The target is the ethanolamine utilization protein EutQ from Gammaproteobacteria.

Target sequence: MIQPLAINVDQVRYTQRPLSGQARVKMGWSVPLEDEGPLLAGFARWDGDDSPYKILDYDEVLIVLEGHFGFQLESGERFEGGPHTTLRIPRDTAVKYFGTEAKVFFVITPPGE

Starting nanobody, numbered sequentially along the chain: AVQLQASGGGFVQPGGSLRLSCAASGFTSRGYYMNWFRQAPGKEREFVSEIDIAFGDTYYADSVKGRFTISRDNSKNTVYLQMNSLRAEDTATYYCAKASDIYRYNPEGYYWGQGTQVTVSS

All structures and binding effects described here are computed predictions, not measurements.

Does the R30K/G31F/I102F variant show higher predicted affinity than the starting design?

Result: No, far lower, so the start remains the working design. In the binder's CDR1, R30 rests on target I55 and hydrogen-bonds to the D92 backbone, while G31 grazes target I55 and D57. In CDR3, I102 nestles among target W29, Y58, I108 and P111. The variant cannot be placed reliably, so crowding by the new rings is only a guess.

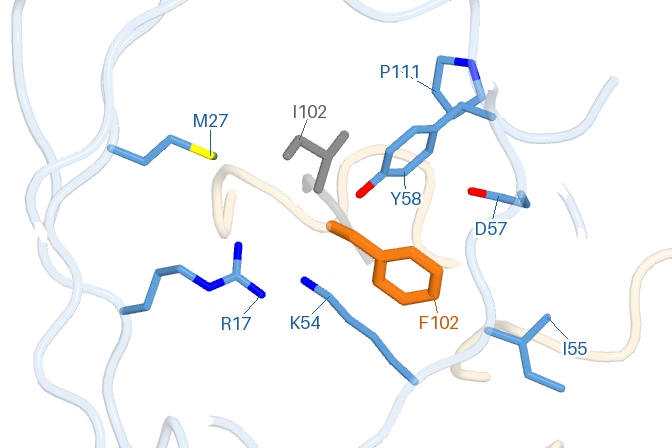
I102F overlaid on the earlier pose near target M27, Y58 and P111, with the old side chain gray, the new one orange and the target's residues blue. These views use one predicted model apiece and draw its polar contacts as dashes; the discussion ignores those that don't recur across predictions.

What does D57N do to the binder's predicted affinity?

Result: Nothing meaningful, and it is not kept. This CDR2 aspartate has no stable partner on the target, and asparagine only brushes target P52. Charge here appears to matter little.

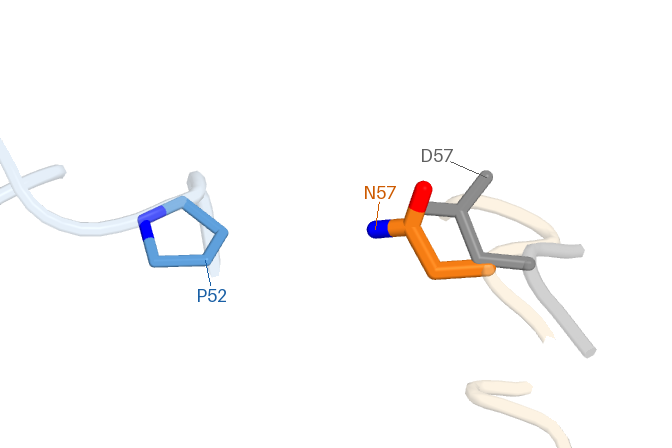
D57N beside target P52.

Should A54I go into the affinity-maturation round?

Result: No; it is predicted to undermine binding. In CDR2, A54 sits against target I55, and with isoleucine no dependable binding arrangement emerges. A methyl group may fit where a larger, branched side chain does not.

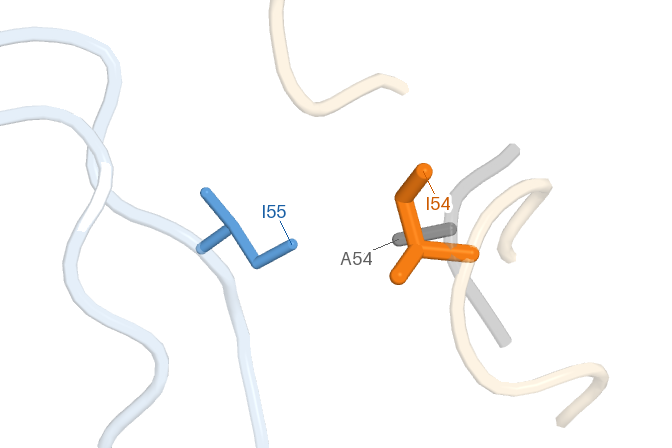
A54I beside target I55.

Is Y103L/Y105F/G109H predicted to enhance affinity over the working design?

Result: Yes, and it becomes the working design. All three mutations lie in CDR3. L103 gives up tyrosine's hydrogen bond to the target L33 backbone but lies against L33 and P111. F105 loses the bond to the target L19 backbone and shifts from R17 and P18 to P18 and L19, suitable partners for a nonpolar ring. Where glycine made no lasting contact, H109 reaches target L33 and hydrogen-bonds to E34. Any of the three could supply the gain.

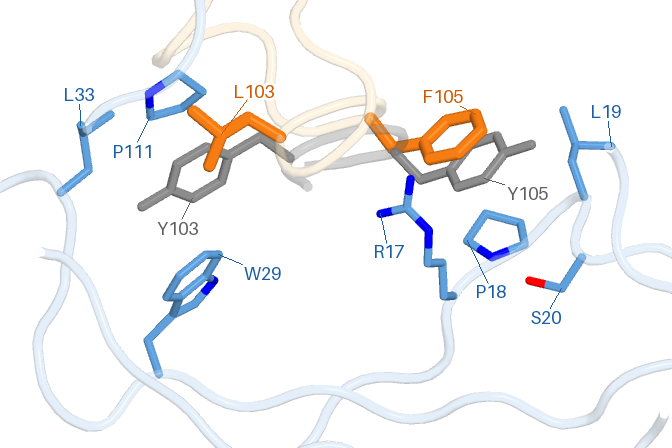
Y105F and Y103L with target P18, L19, L33 and P111.

How does Y59P/Y111N affect modelled affinity?

Result: It holds steady, and the working design is unchanged. Proline removes the contact between CDR2's Y59 and target L19, while asparagine ends the faint touch of CDR3's Y111 on target P111 and G112. Both tyrosines appear dispensable.

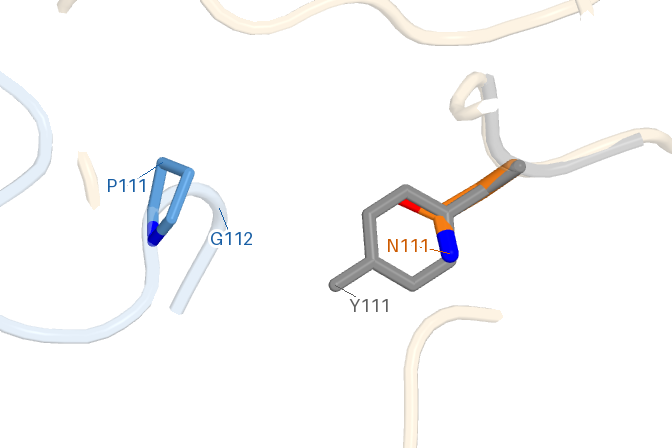
Y111N near target P111 and G112.

Should R30Y/L103W be carried forward?

Result: No; binding is expected to weaken. W103 adds target W29 and L40 to leucine's contacts, but Y30 loses arginine's hydrogen bonding with target D92. Either mutation could be responsible, and a broader hydrophobic contact evidently does not guarantee a better design.

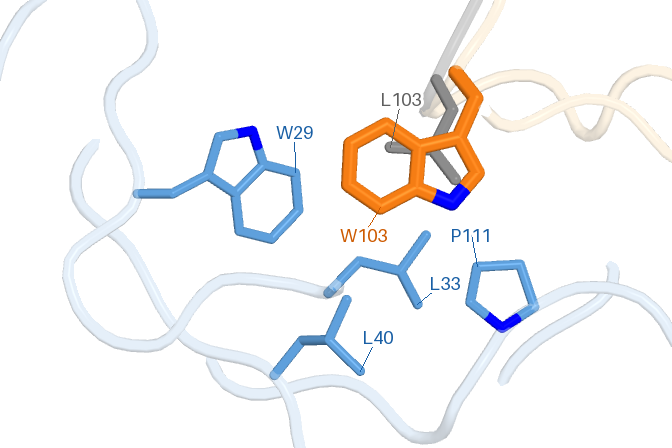
L103W among target W29, L33, L40 and P111.

Does the D52E variant show enhanced predicted affinity?

Result: Yes, and E52 joins the working design. This CDR2 aspartate had no consistent target contact, whereas glutamate, a methylene longer, just reaches target Y53, K54 and I55. Nearby, binder F55 trades target I55 for E74 and A94. The benefit may come from bringing a negative charge toward K54, or from the loop resettling.

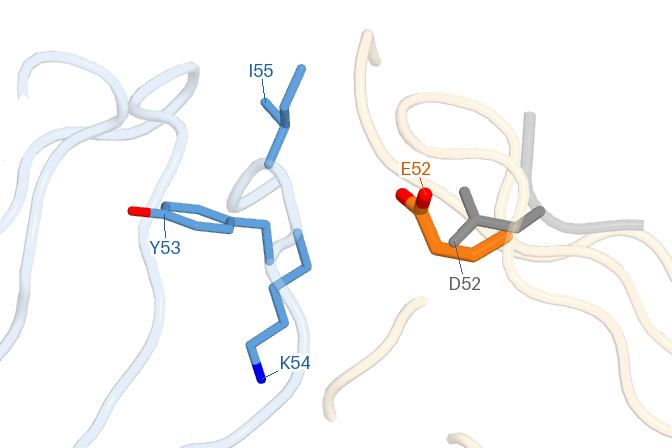
D52E with target Y53, K54 and I55.

What does F27K/F55N do to computed affinity?

Result: It lowers it sharply, and both mutations are dropped. CDR1's F27 leaned on target E113, and CDR2's F55 spread across target Y53, K54, E74 and A94. With polar replacements, the binder finds no convincing placement. Lost aromatic packing is a plausible cause, though the two effects cannot be separated.

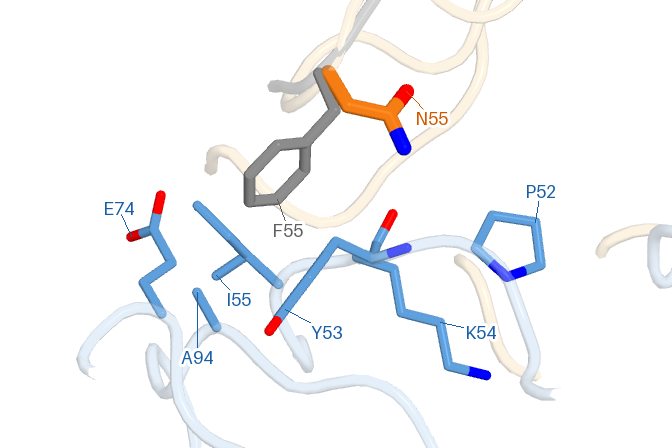
F55N overlaid on the earlier pose, with target Y53, K54, E74 and A94.

Does M34I/D57N/I102V belong in the maturation round?

Result: It is optional; predicted binding is about the same, and it is left out. Binder position 34 in CDR1 stays off the target, and position 57 still only skims target P52 and Y53. The smaller V102 retains isoleucine's contacts with target M27, W29, Y58, I108 and P111, suggesting that this hydrophobic pocket accepts either residue.

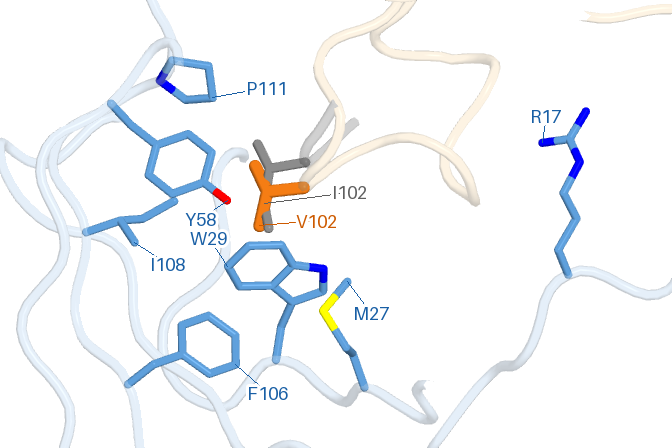
I102V among target M27, W29, Y58, I108 and P111.

Is A99T/I102V expected to bind more tightly than the working design?

Result: Yes, and both mutations are kept. V102 again occupies the same pocket, and CDR3 position 99 has no persistent target contact before or after. Binder E52 now settles against target K54. Since valine brought no gain in the previous combination, threonine may help by shaping the loop, but it is never tested alone and the contacts leave the cause open.

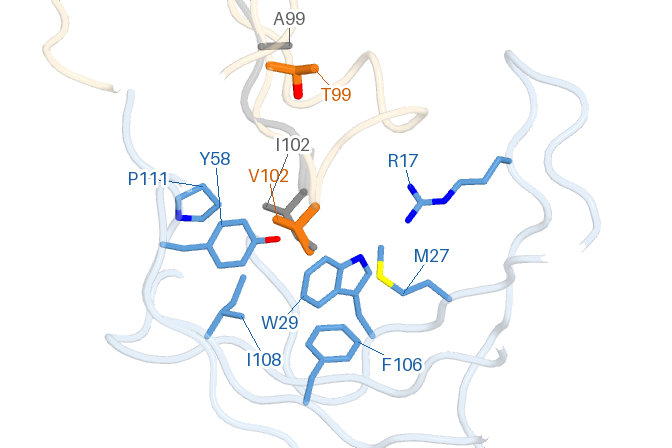
I102V and A99T with target W29, Y58, I108 and P111.

What happens to predicted affinity with G31S?

Result: It falls steeply, so glycine stays. Serine presses on target I55 and hydrogen-bonds to its backbone, while binder E52 loses its packing against target K54. The added contacts do not explain the drop. CDR1 may need glycine's backbone freedom, or even a small side chain may nudge the neighboring loop out of place.

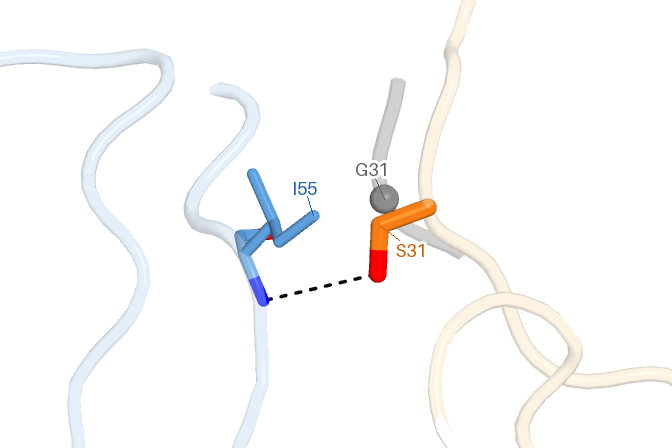
G31S beside target I55.

Should E52N be adopted?

Result: No; it weakens modelled binding. Asparagine gains a hydrogen bond to the target Y53 backbone but gives up glutamate's contact with K54. As aspartate also fared worse than glutamate, both length and negative charge probably count beside this lysine.

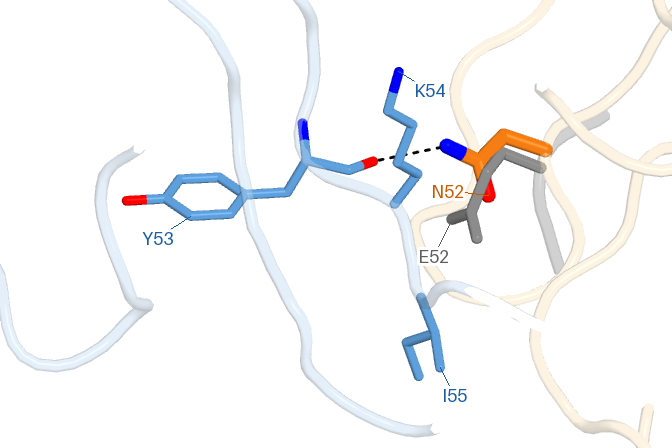
E52N with target Y53, K54 and I55.

Does R30A/L103M improve on the working design's predicted affinity?

Result: No, it is comparable and is not retained. A30 loses the hydrogen bond to the target D92 backbone and most of its contact with I55. The flexible M103 keeps target W29 and P111 and adds L33. Either both changes are mild or they offset each other.

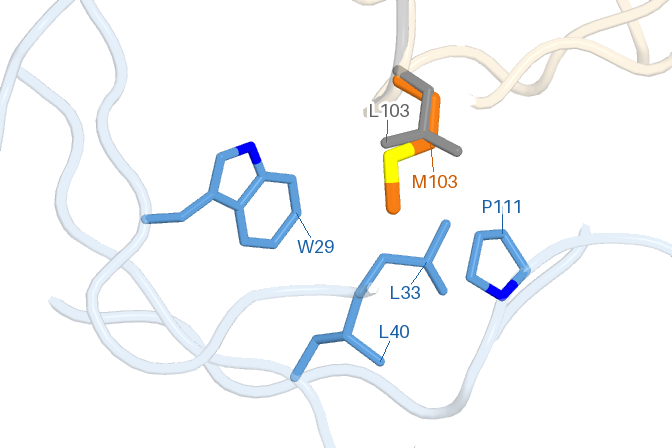
L103M with target W29, L33 and P111.

What does S29G/E52G/H109F do to expected affinity?

Result: It lowers it greatly, and the variant is set aside. In CDR1, position 29 merely exchanges marginal contacts. G52 cannot reach target K54, and F109 still lies against target L33 and E34 but cannot form histidine's hydrogen bond to E34. These polar losses are likely contributors, though two new glycines could also loosen the loops.

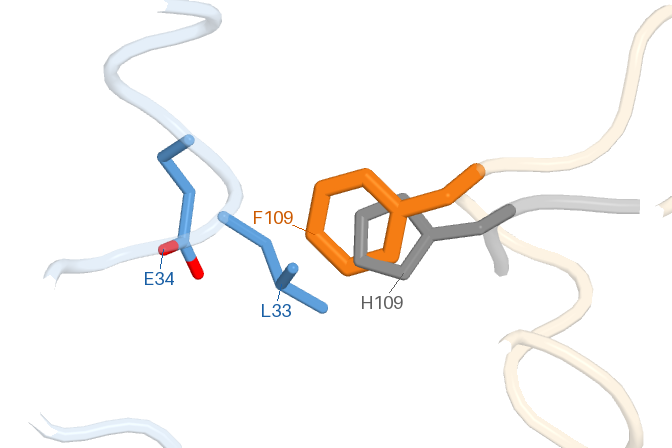
H109F beside target L33 and E34.

Should F105Y go into the maturation round?

Result: It is optional; computed binding hardly moves, and F105 stays. Phenylalanine lies along the target loop from R17 to S20. Tyrosine covers just P18 and L19 but hydrogen-bonds to the P18 backbone, apparently an even trade.

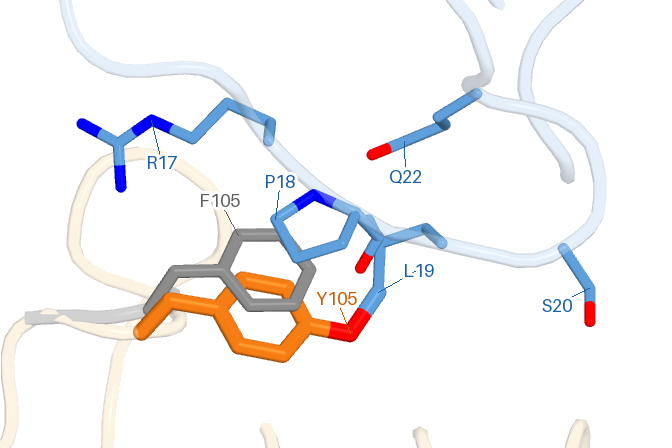
F105Y along target R17, P18, L19 and S20.

Does the F55L/R104K variant show enhanced modelled affinity?

Result: No, it is greatly diminished, and neither mutation is kept. L55 holds target Y53 and K54 and picks up I55, but loses the ring's reach to E74 and A94. In CDR3, K104 touches target P18 and L19, while the backbone hydrogen bond from position 104 to target R17 disappears. Binder V102 also slips off target M27 and W29, so the damage may be spread across both loops.

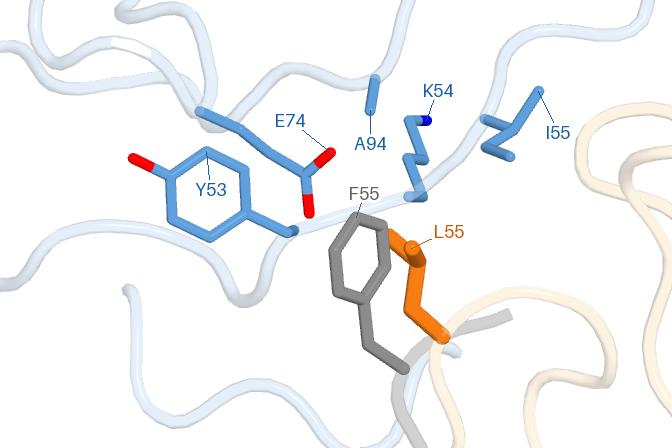
F55L with target Y53, K54, I55, E74 and A94.

How does G26Y/A54Y change predicted affinity?

Result: It lowers it substantially, and the working design stands. In CDR1, Y26 loses glycine's slight touch on target E113. Y54 still meets target I55, but binder E52, F55 and V102 lose their packing on target K54, A94 and M27, respectively. Crowding at position 54 would agree with A54I, although G26Y may contribute.

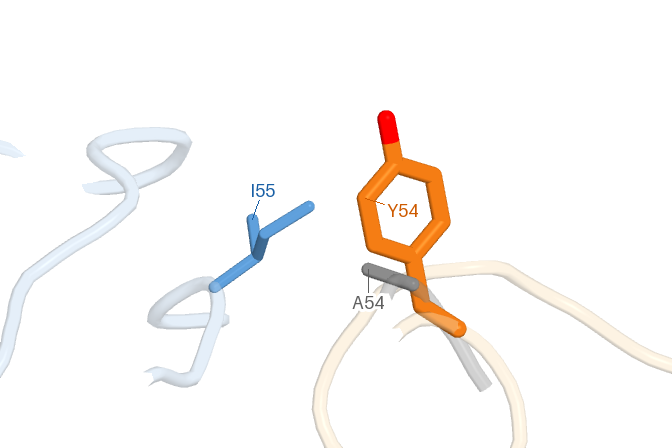
A54Y beside target I55.

Should F27M/V102N be taken forward?

Result: No; it is predicted to undermine binding severely. M27 no longer holds target E113. N102 keeps only target Y58 and I108 from valine's pocket, the binder shifts, and its L103 leaves target P111. Burying an amide among nonpolar groups is probably costly, but losing the ring at position 27 could matter too.

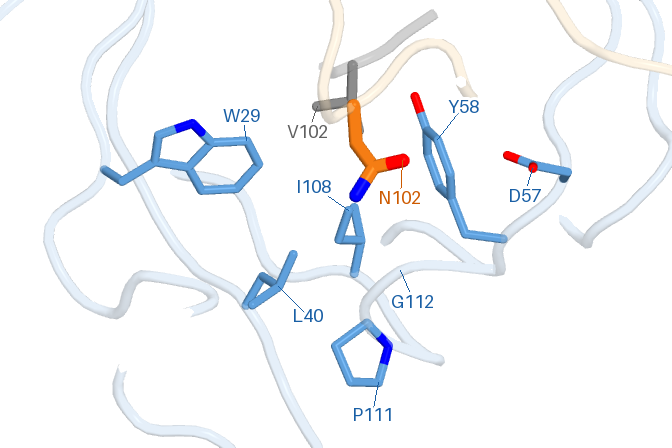
V102N with target W29, Y58, I108 and P111.

The best design overall carries D52E/A99T/I102V/Y103L/Y105F/G109H. It is predicted to bind far better than the start, with moderate confidence in its modelled interface.

Final sequence: AVQLQASGGGFVQPGGSLRLSCAASGFTSRGYYMNWFRQAPGKEREFVSEIEIAFGDTYYADSVKGRFTISRDNSKNTVYLQMNSLRAEDTATYYCAKTSDVLRFNPEHYYWGQGTQVTVSS

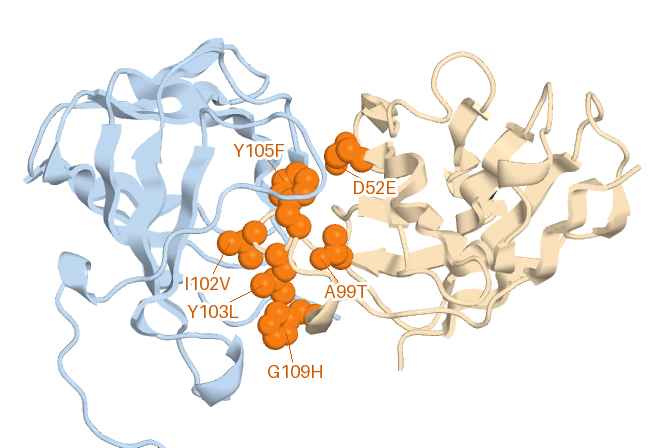
The whole final complex, with the target pale blue, the binder pale orange and the side chains that differ from the start shown as orange spheres.

What, then, does EutQ want from a binder? In CDR3, the predictions favor valine or isoleucine at 102 for the pocket of target M27, W29, Y58, I108 and P111, with leucine or perhaps methionine beside it at 103. They favor phenylalanine or tyrosine at 105 against target P18 and L19. Polar contacts border this patch: binder D101 forms a salt bridge with target K54, and H109 hydrogen-bonds to target E34. Neither those residues nor T99 is tested on its own.

In CDR2, the predictions favor glutamate at 52 to reach target K54, alanine at 54 against target I55, and probably phenylalanine at 55 to span target Y53, K54, E74 and A94. They argue against replacing CDR1's G31, enlarging A54 or shortening E52. Less directly, the combined mutations warn against a polar or aromatic residue at 102 and against removing the rings of F27 and F55. An added hydrogen bond is not enough to justify a mutation, since G31S and E52N each gain one and still lose predicted affinity.